Substitutions in a nanobody against endoribonuclease YbeY

The target is endoribonuclease YbeY from Chloroflexota: MSYEIFIHADPRYHHKIHDLEMIADTALHYLHAQPGDLTLVLADNETIQQLNNEFAGVNQPTDVLSFPNGDTDVETDRTYYGDIVLSIPFAEEQAREAGHSLKDELTLLILHGILHLLGFEHSDNRERQEMWSLQDEILAHLGSKITSPR

The starting nanobody, numbered sequentially along its chain: QVQLQESGGGLVQPGGSLRLSCAASGFTLSNYLISWVRQAPGEGREWVSYIFGGSGLKYYADSVKGRFTIARDNVKNTLYLLMDSLKSDDTAVYYCARVNNKIIIVGEPFPDDVWGQGTQVTVSS

In silico complex, binder last:
Amino acid sequence: MSYEIFIHADPRYHHKIHDLEMIADTALHYLHAQPGDLTLVLADNETIQQLNNEFAGVNQPTDVLSFPNGDTDVETDRTYYGDIVLSIPFAEEQAREAGHSLKDELTLLILHGILHLLGFEHSDNRERQEMWSLQDEILAHLGSKITSPR
Amino acid sequence: QVQLQESGGGLVQPGGSLRLSCAASGFTLSNYLISWVRQAPGEGREWVSYIFGGSGLKYYADSVKGRFTIARDNVKNTLYLLMDSLKSDDTAVYYCARVNNKIIIVGEPFPDDVWGQGTQVTVSS
Repeated sequence: MSYEIFIHADPRYHHKIHDLEMIADTALHYLHAQPGDLTLVLADNETIQQLNNEFAGVNQPTDVLSFPNGDTDVETDRTYYGDIVLSIPFAEEQAREAGHSLKDELTLLILHGILHLLGFEHSDNRERQEMWSLQDEILAHLGSKITSPR
Repeated sequence: QVQLQESGGGLVQPGGSLRLSCAASGFTLSNYLISWVRQAPGEGREWVSYIFGGSGLKYYADSVKGRFTIARDNVKNTLYLLMDSLKSDDTAVYYCARVNNKIIIVGEPFPDDVWGQGTQVTVSS
């Protein structure tokens, strides 16, 4: 309809996909995004490290990467926003370090990934504050008590 | 209309190579998960490889890993399967297929909504 959220998961992470579609859908609606589609990829550190090295020249794992597309499908007239690749083990460690649940951590990372797919950046202080503000608003809308890390 | 058309099959000796093509029309190939599936005579369908999204992430069945390479040309809206080191048990009809499933688990079979006609690959020992 307005948004189709596809999920692609390593079998090890199948039980961790609850609510992820709803989180992404809610964020896109809150942001008044144009109708379009995206994929959430639940991967491991090895997979995300390969992508980080190939596309950013950084041979390290990370928590999330966004791959914008923006192409409109000639059949459906819908935009494909792109892929958001999440490392589940990286997110697990970050959640443990931050003292909140994996679900809360994945919520933060998905929101961050969506904002990047939509063209938001955080290269200076004002952009970072705008981005964190939007993330906090959406987190509150989803009923989460955590706030964006600084 | 939405169509997939495979080509490039043929007869090859063990250890040989082939390149299969899958031309997509009526939809933008990079917006979907597109797969190669094969079916040997008297057997069920076997998932071979797929590629998806702007990330271009690629997955391979264990039986073909290291020998087959999936590739996509978004300008030509065409999917490829480069097959090296072919064995007799690679003999099958090879299909490309568009996957219409919201949730994909790596290595598990999934339903498809659009199929090509298939291209025969025969590895003769």

Every structure and every effect on binding described here comes from computation, not from experiment.

Trial 1. What is the binding outcome of Y32L in the starting nanobody?

Prediction: No meaningful shift. In CDR1, Y32 rests against the target's D73 and hydrogen-bonds to it, whereas leucine makes no lasting contact. That bond appears dispensable. The start remains the incumbent, the best design so far, on which each trial is built.

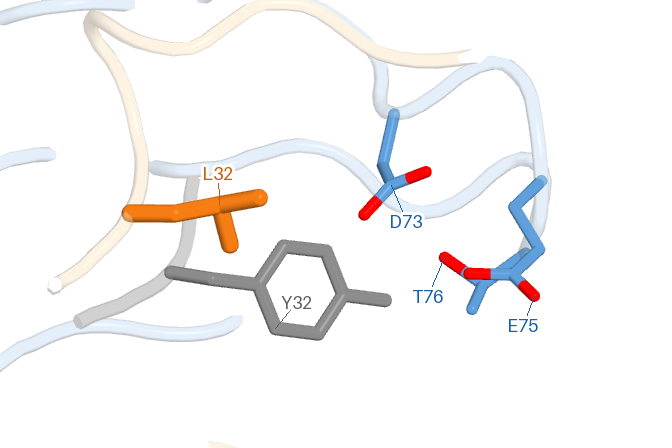
Y32L near target D73, E75 and T76, with the old side chain gray, the new one orange and target residues blue. These views use one predicted model apiece and draw its polar contacts as dashes; the discussion ignores those that don't recur across predictions.

Trial 2. Is F27Y worth making in the binder?

Prediction: Not for binding; no change is expected. This CDR1 ring grazes the target's V74 and E75 as phenylalanine, and D73 and E75 as tyrosine, so it seems too peripheral to matter. Binder L57 also shifts from target V41 to T47.

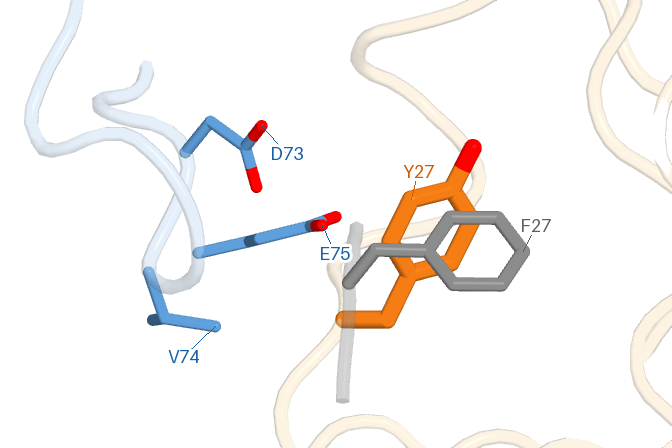
F27Y beside target D73, V74 and E75.

Trial 3. Relative to the incumbent, is K102F a tighter or a looser binder?

Prediction: Much looser. K102, in CDR3, forms salt bridges with the target's E4 and E21, lies against F6 and bonds backbone to backbone with I7. The variant cannot be placed reliably on the target, plausibly because phenylalanine offers the glutamates no positive charge.

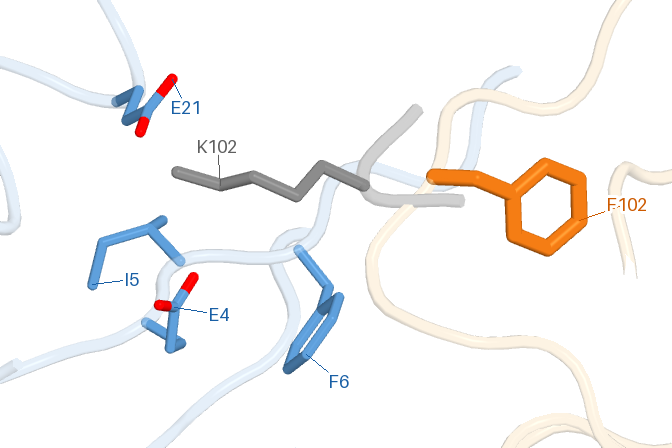
K102F laid onto the incumbent's pose, with target E4, I5, F6 and E21.

Trial 4. Would K102V be a gain or a loss for binding?

Prediction: A large loss. Valine also gives up the salt bridges, and again no dependable complex emerges. Since a small hydrophobic residue fares like a large one, bulk alone is an unlikely cause.

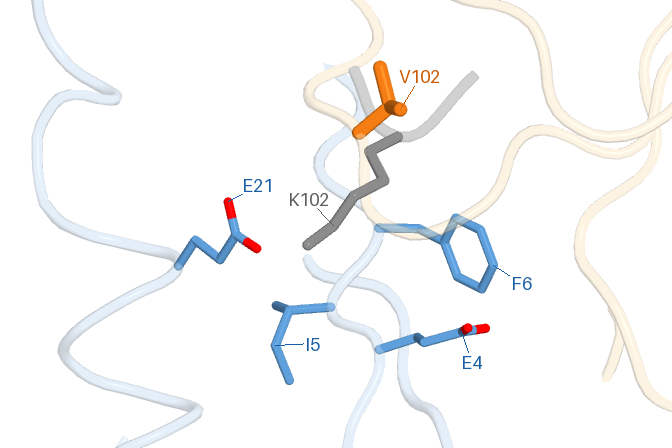
K102V with target E4, I5, F6 and E21.

Trial 5. What does F27N+I105V do to binding?

Prediction: It reduces it. In the incumbent, F27 only skims the target, while I105 in CDR3 sits against the target's P11 and H14. The variant's placement is uncertain. Losing the ring might unsettle CDR1, or the shorter valine might fit less closely, but the two effects cannot be separated.

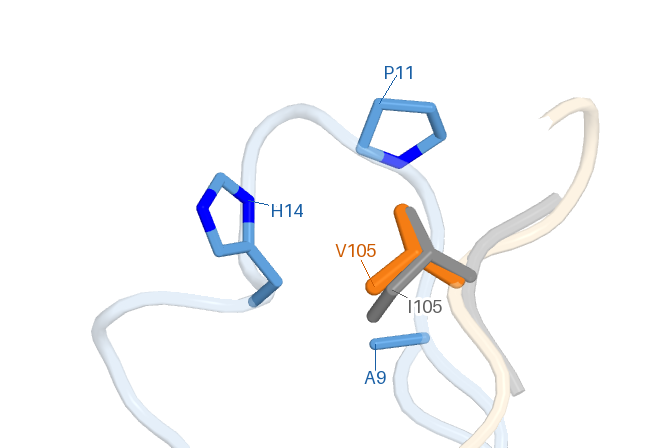
I105V near target A9, P11 and H14.

Trial 6. Is G53D+K102H worth making?

Prediction: Probably not; binding is expected to fall sharply. G53 in CDR2 lies just within reach of the target's D83, which could repel an aspartate, and a mostly neutral histidine is a poor replacement for lysine's charge. With no trustworthy structure, neither substitution can be singled out, though the result fits the earlier losses at 102.

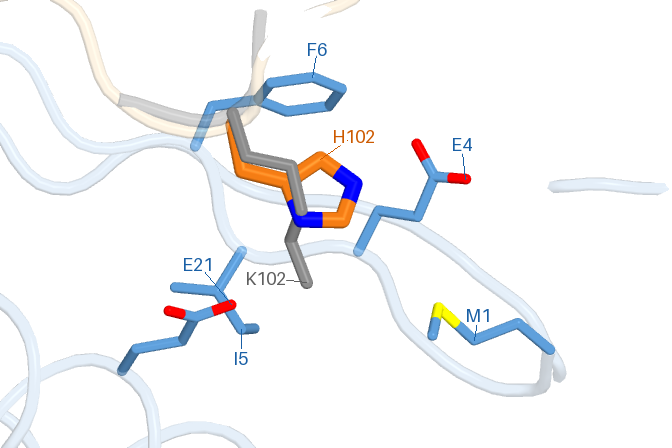
K102H with target M1, E4, I5, F6 and E21.

Trial 7. Does I104P bind more tightly or more loosely than the incumbent?

Prediction: Far more loosely. The backbone of I104 in CDR3 hydrogen-bonds to the target's I7 and A9, like an added strand along a sheet, and the residue also touches H8. Proline has no amide hydrogen and restricts the backbone, so it probably breaks this pairing. The variant has no well-defined bound position.

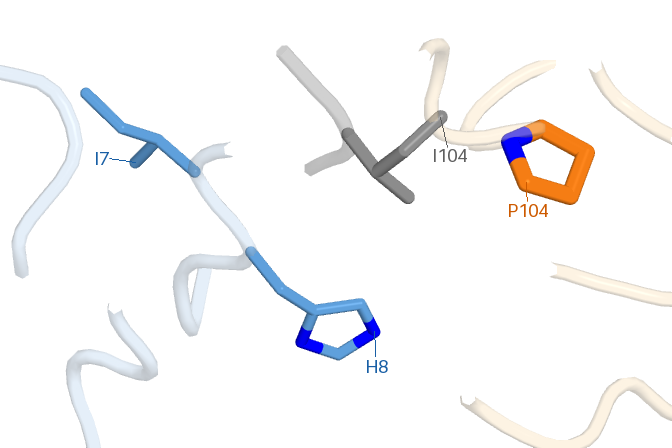
I104P laid onto the incumbent's pose, with target I7 and H8.

Trial 8. Would K102D be a gain or a loss?

Prediction: A large loss. Aspartate puts a negative charge where lysine meets the target's E4 and E21. The modelled complex is too uncertain to show contacts, but every replacement tried at 102 removes the positive charge, which suggests that this charge matters.

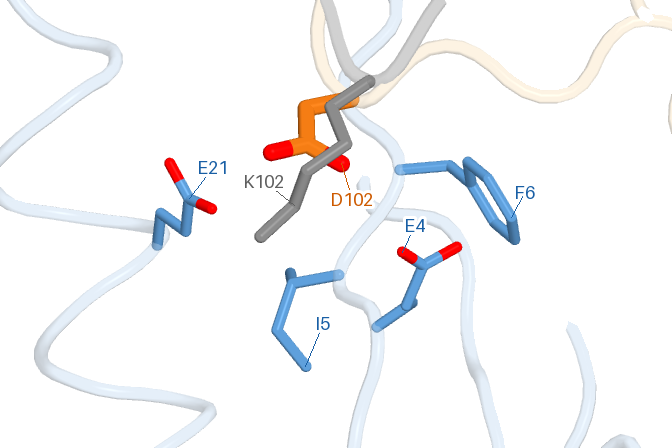
K102D with target E4, I5, F6 and E21.

Trial 9. What is the binding outcome of F52I?

Prediction: A large improvement. In CDR2, F52 touches the target's H8, T39 and V41; isoleucine keeps only H8, and binder L57 moves from target V41 to T47. The contacts do not explain the gain, especially as L57 makes the same move in trial 2 without benefit. Perhaps the smaller side chain lets the loop settle more comfortably. F52I is carried forward in the new incumbent.

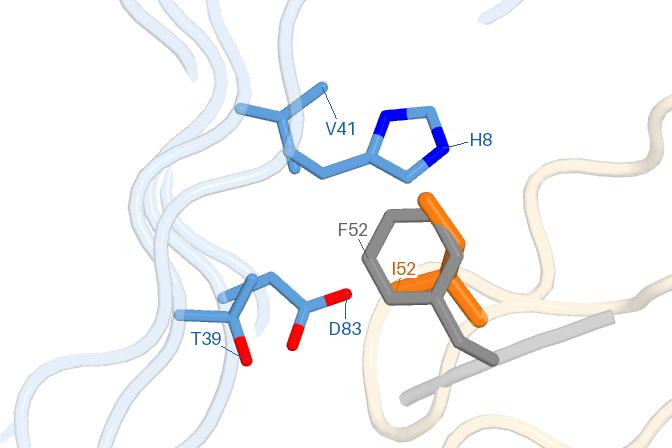
F52I among target H8, T39, V41 and D83.

Trial 10. Is L33W+N101L worth adding?

Prediction: Probably not; a steep fall in binding is expected. L33 in CDR1 only brushes the target's H8, while tryptophan spreads over F6, I7, H8 and T39. Position 101 in CDR3 hardly reaches target F6 as either residue. The large ring may crowd the strand that CDR3 pairs with, although N101L could also be responsible. More contact need not mean a better fit.

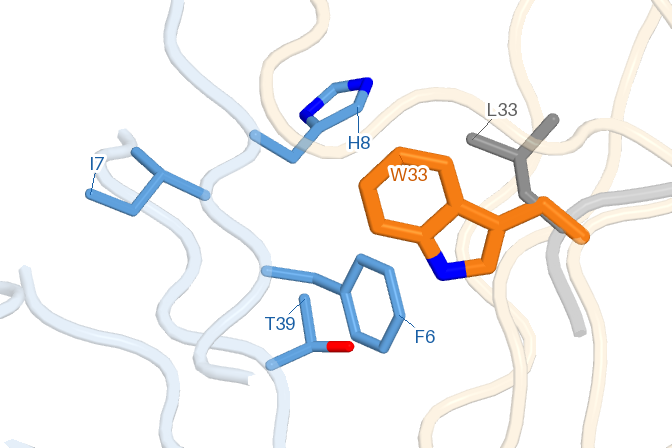
L33W with target F6, I7, H8 and T39.

Trial 11. Relative to the incumbent, is V106P tighter or looser?

Prediction: Looser. V106 in CDR3 makes a backbone hydrogen bond with the target's A9 and touches D10. Proline loses both and leans on H8 and P11 instead, while binder I52 picks up target V41. The new packing apparently cannot replace the backbone bond.

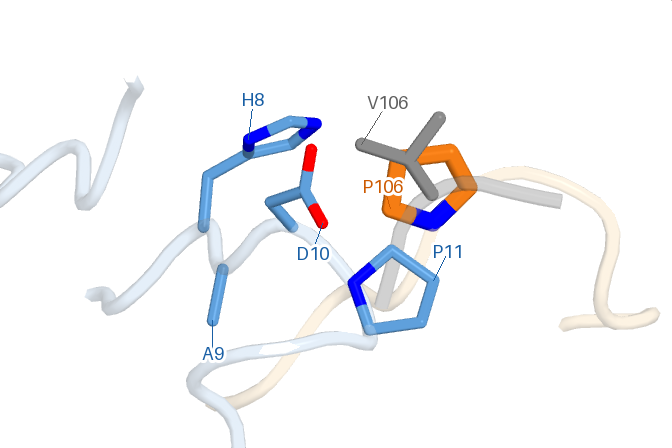
V106P beside target H8, A9, D10 and P11.

Trial 12. Would G54V+I104V be a gain or a loss for binding?

Prediction: A gain. In CDR2, V54 keeps glycine's backbone bond to the target's D83 and adds a side chain that nestles against F67, N69 and Y80. V104 preserves the contacts of isoleucine, including the strand pairing. The new packing at 54 is the likelier cause, but neither substitution is tested alone. Both enter the incumbent.

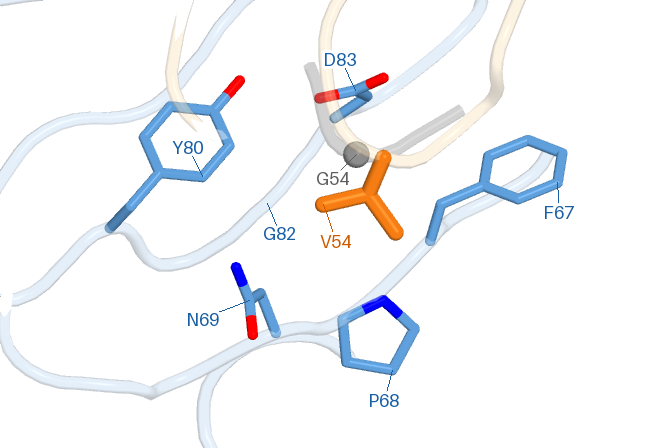
G54V among target F67, P68, N69, Y80, G82 and D83.

Trial 13. What does D113A do to binding?

Prediction: It improves it. This CDR3 position has no stable target contact before or after, and binder Y32 loses a hydrogen bond to target E75, so the contacts leave the gain unexplained. Removing a negative charge might help against an acidic surface. D113A is carried forward.

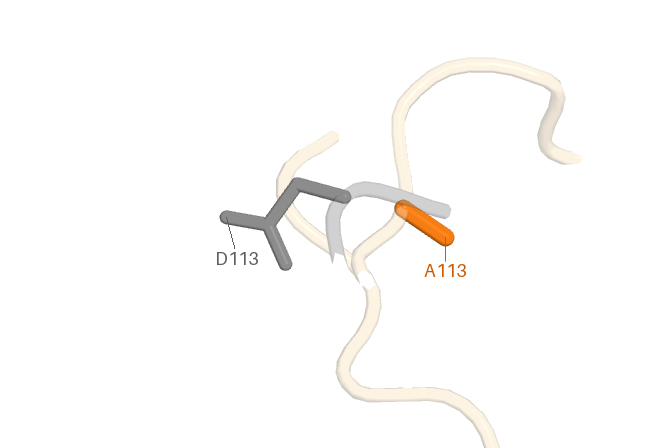
D113A, with no target residue close enough to be drawn.

Trial 14. Is Y59F worth making?

Prediction: Not for binding, which should stay about level. Either ring at this CDR2 position lies against the target's H8, so the hydroxyl seems to add little. The incumbent keeps tyrosine.

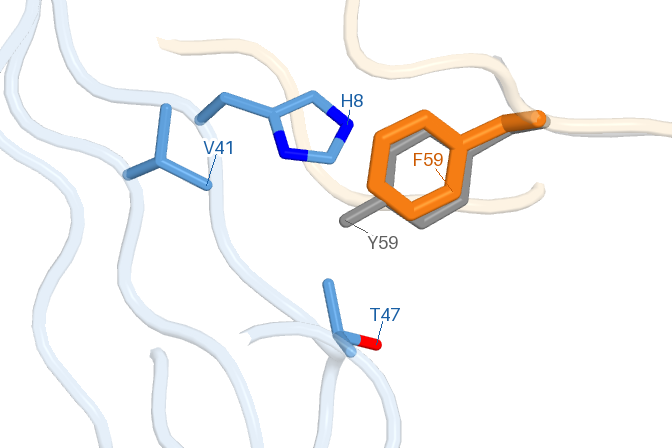
Y59F near target H8, V41 and T47.

Trial 15. Is I105M a tighter or a looser binder than the incumbent?

Prediction: Neither; modelled affinity is about the same. Methionine retains the target's P11 and H14 and extends to A9 and I17, while binder K102 gains contact with target I5. The cost of ordering a flexible side chain may offset the extra reach. I105 stays.

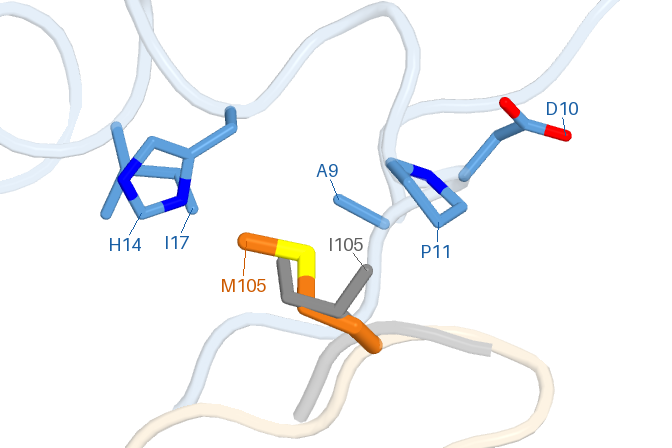
I105M with target A9, D10, P11, H14 and I17.

Trial 16. Would S55A be a gain or a loss?

Prediction: Neither one. Alanine in CDR2 gives up serine's side-chain hydrogen bond and packing with the target's D83, but keeps the backbone bond to D83 and the contact with F67. The hydroxyl looks optional, and the incumbent is unchanged.

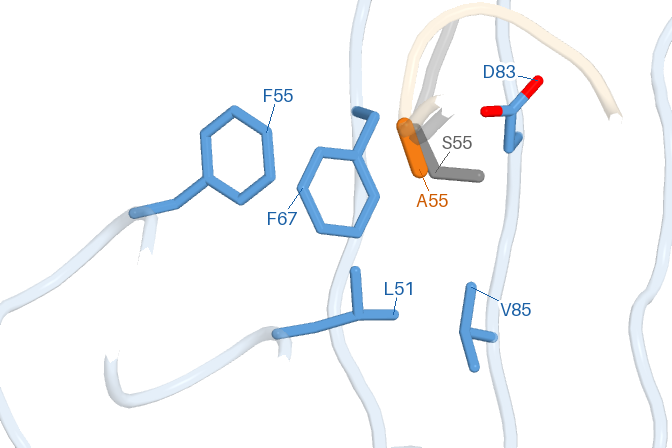
S55A among target L51, F55, F67, D83 and V85.

Trial 17. What is the binding outcome of V54I+S55G?

Prediction: No meaningful shift. Isoleucine adds packing against the target's D83 to valine's contacts, while glycine loses target F67 and holds D83 only through the backbone. The effects may cancel, or both may be small. Neither substitution is kept.

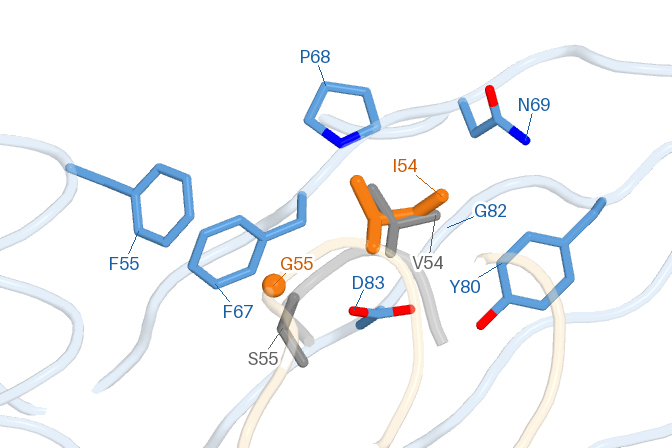
V54I+S55G with target F55, F67, N69, Y80 and D83.

Trial 18. Is Y32K worth making?

Prediction: Not for binding; no change is expected. Lysine turns the hydrogen bond with the target's D73 into a salt bridge, and binder N31 loses its bond to target N69. Together with Y32L, this suggests a tolerant position. The incumbent stands.

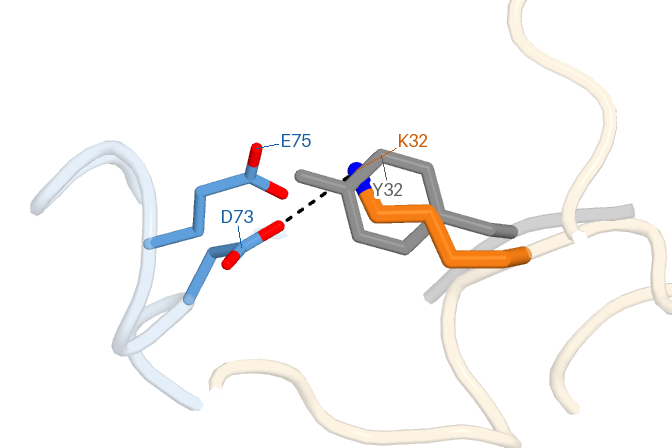
Y32K near target D73 and E75.

The best design overall carries F52I+G54V+I104V+D113A and is predicted to bind far better than the start, with a confidently modelled interface.

Its sequence is: QVQLQESGGGLVQPGGSLRLSCAASGFTLSNYLISWVRQAPGEGREWVSYIIGVSGLKYYADSVKGRFTIARDNVKNTLYLLMDSLKSDDTAVYYCARVNNKIVIVGEPFPDAVWGQGTQVTVSS

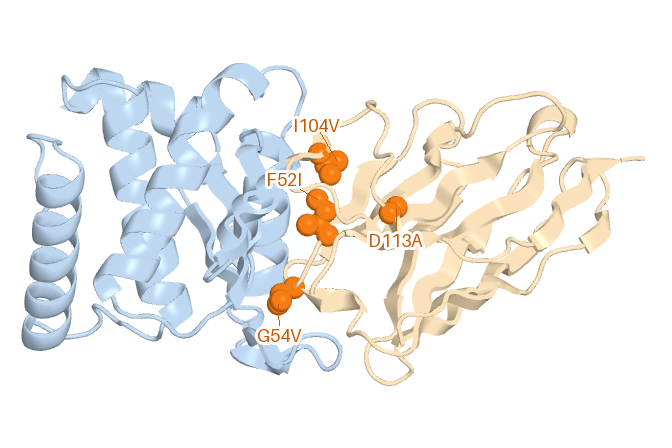
The whole final complex, with the target pale blue, the binder pale orange and side chains that differ from the start as orange spheres.

Against this target, the predictions favor a CDR3 whose backbone at 102, 104 and 106 pairs with the target's I7 and A9. They favor lysine at 102, facing target E21, a strand-forming valine or isoleucine at 104, valine at 106, and isoleucine or methionine at 105 against target P11 and H14. In CDR2 they prefer isoleucine to phenylalanine at 52, beside target H8, and probably a branched hydrophobic residue at 54 against target F67 and Y80, with the backbone at 54 and 55 bonded to target D83. Away from direct contact, alanine is preferred to aspartate at 113.

Binder positions 32, 55 and 59 tolerate the substitutions tried. The predictions argue against removing the positive charge at 102, placing proline at 104 or 106, and making the pairs L33W+N101L or F27N+I105V.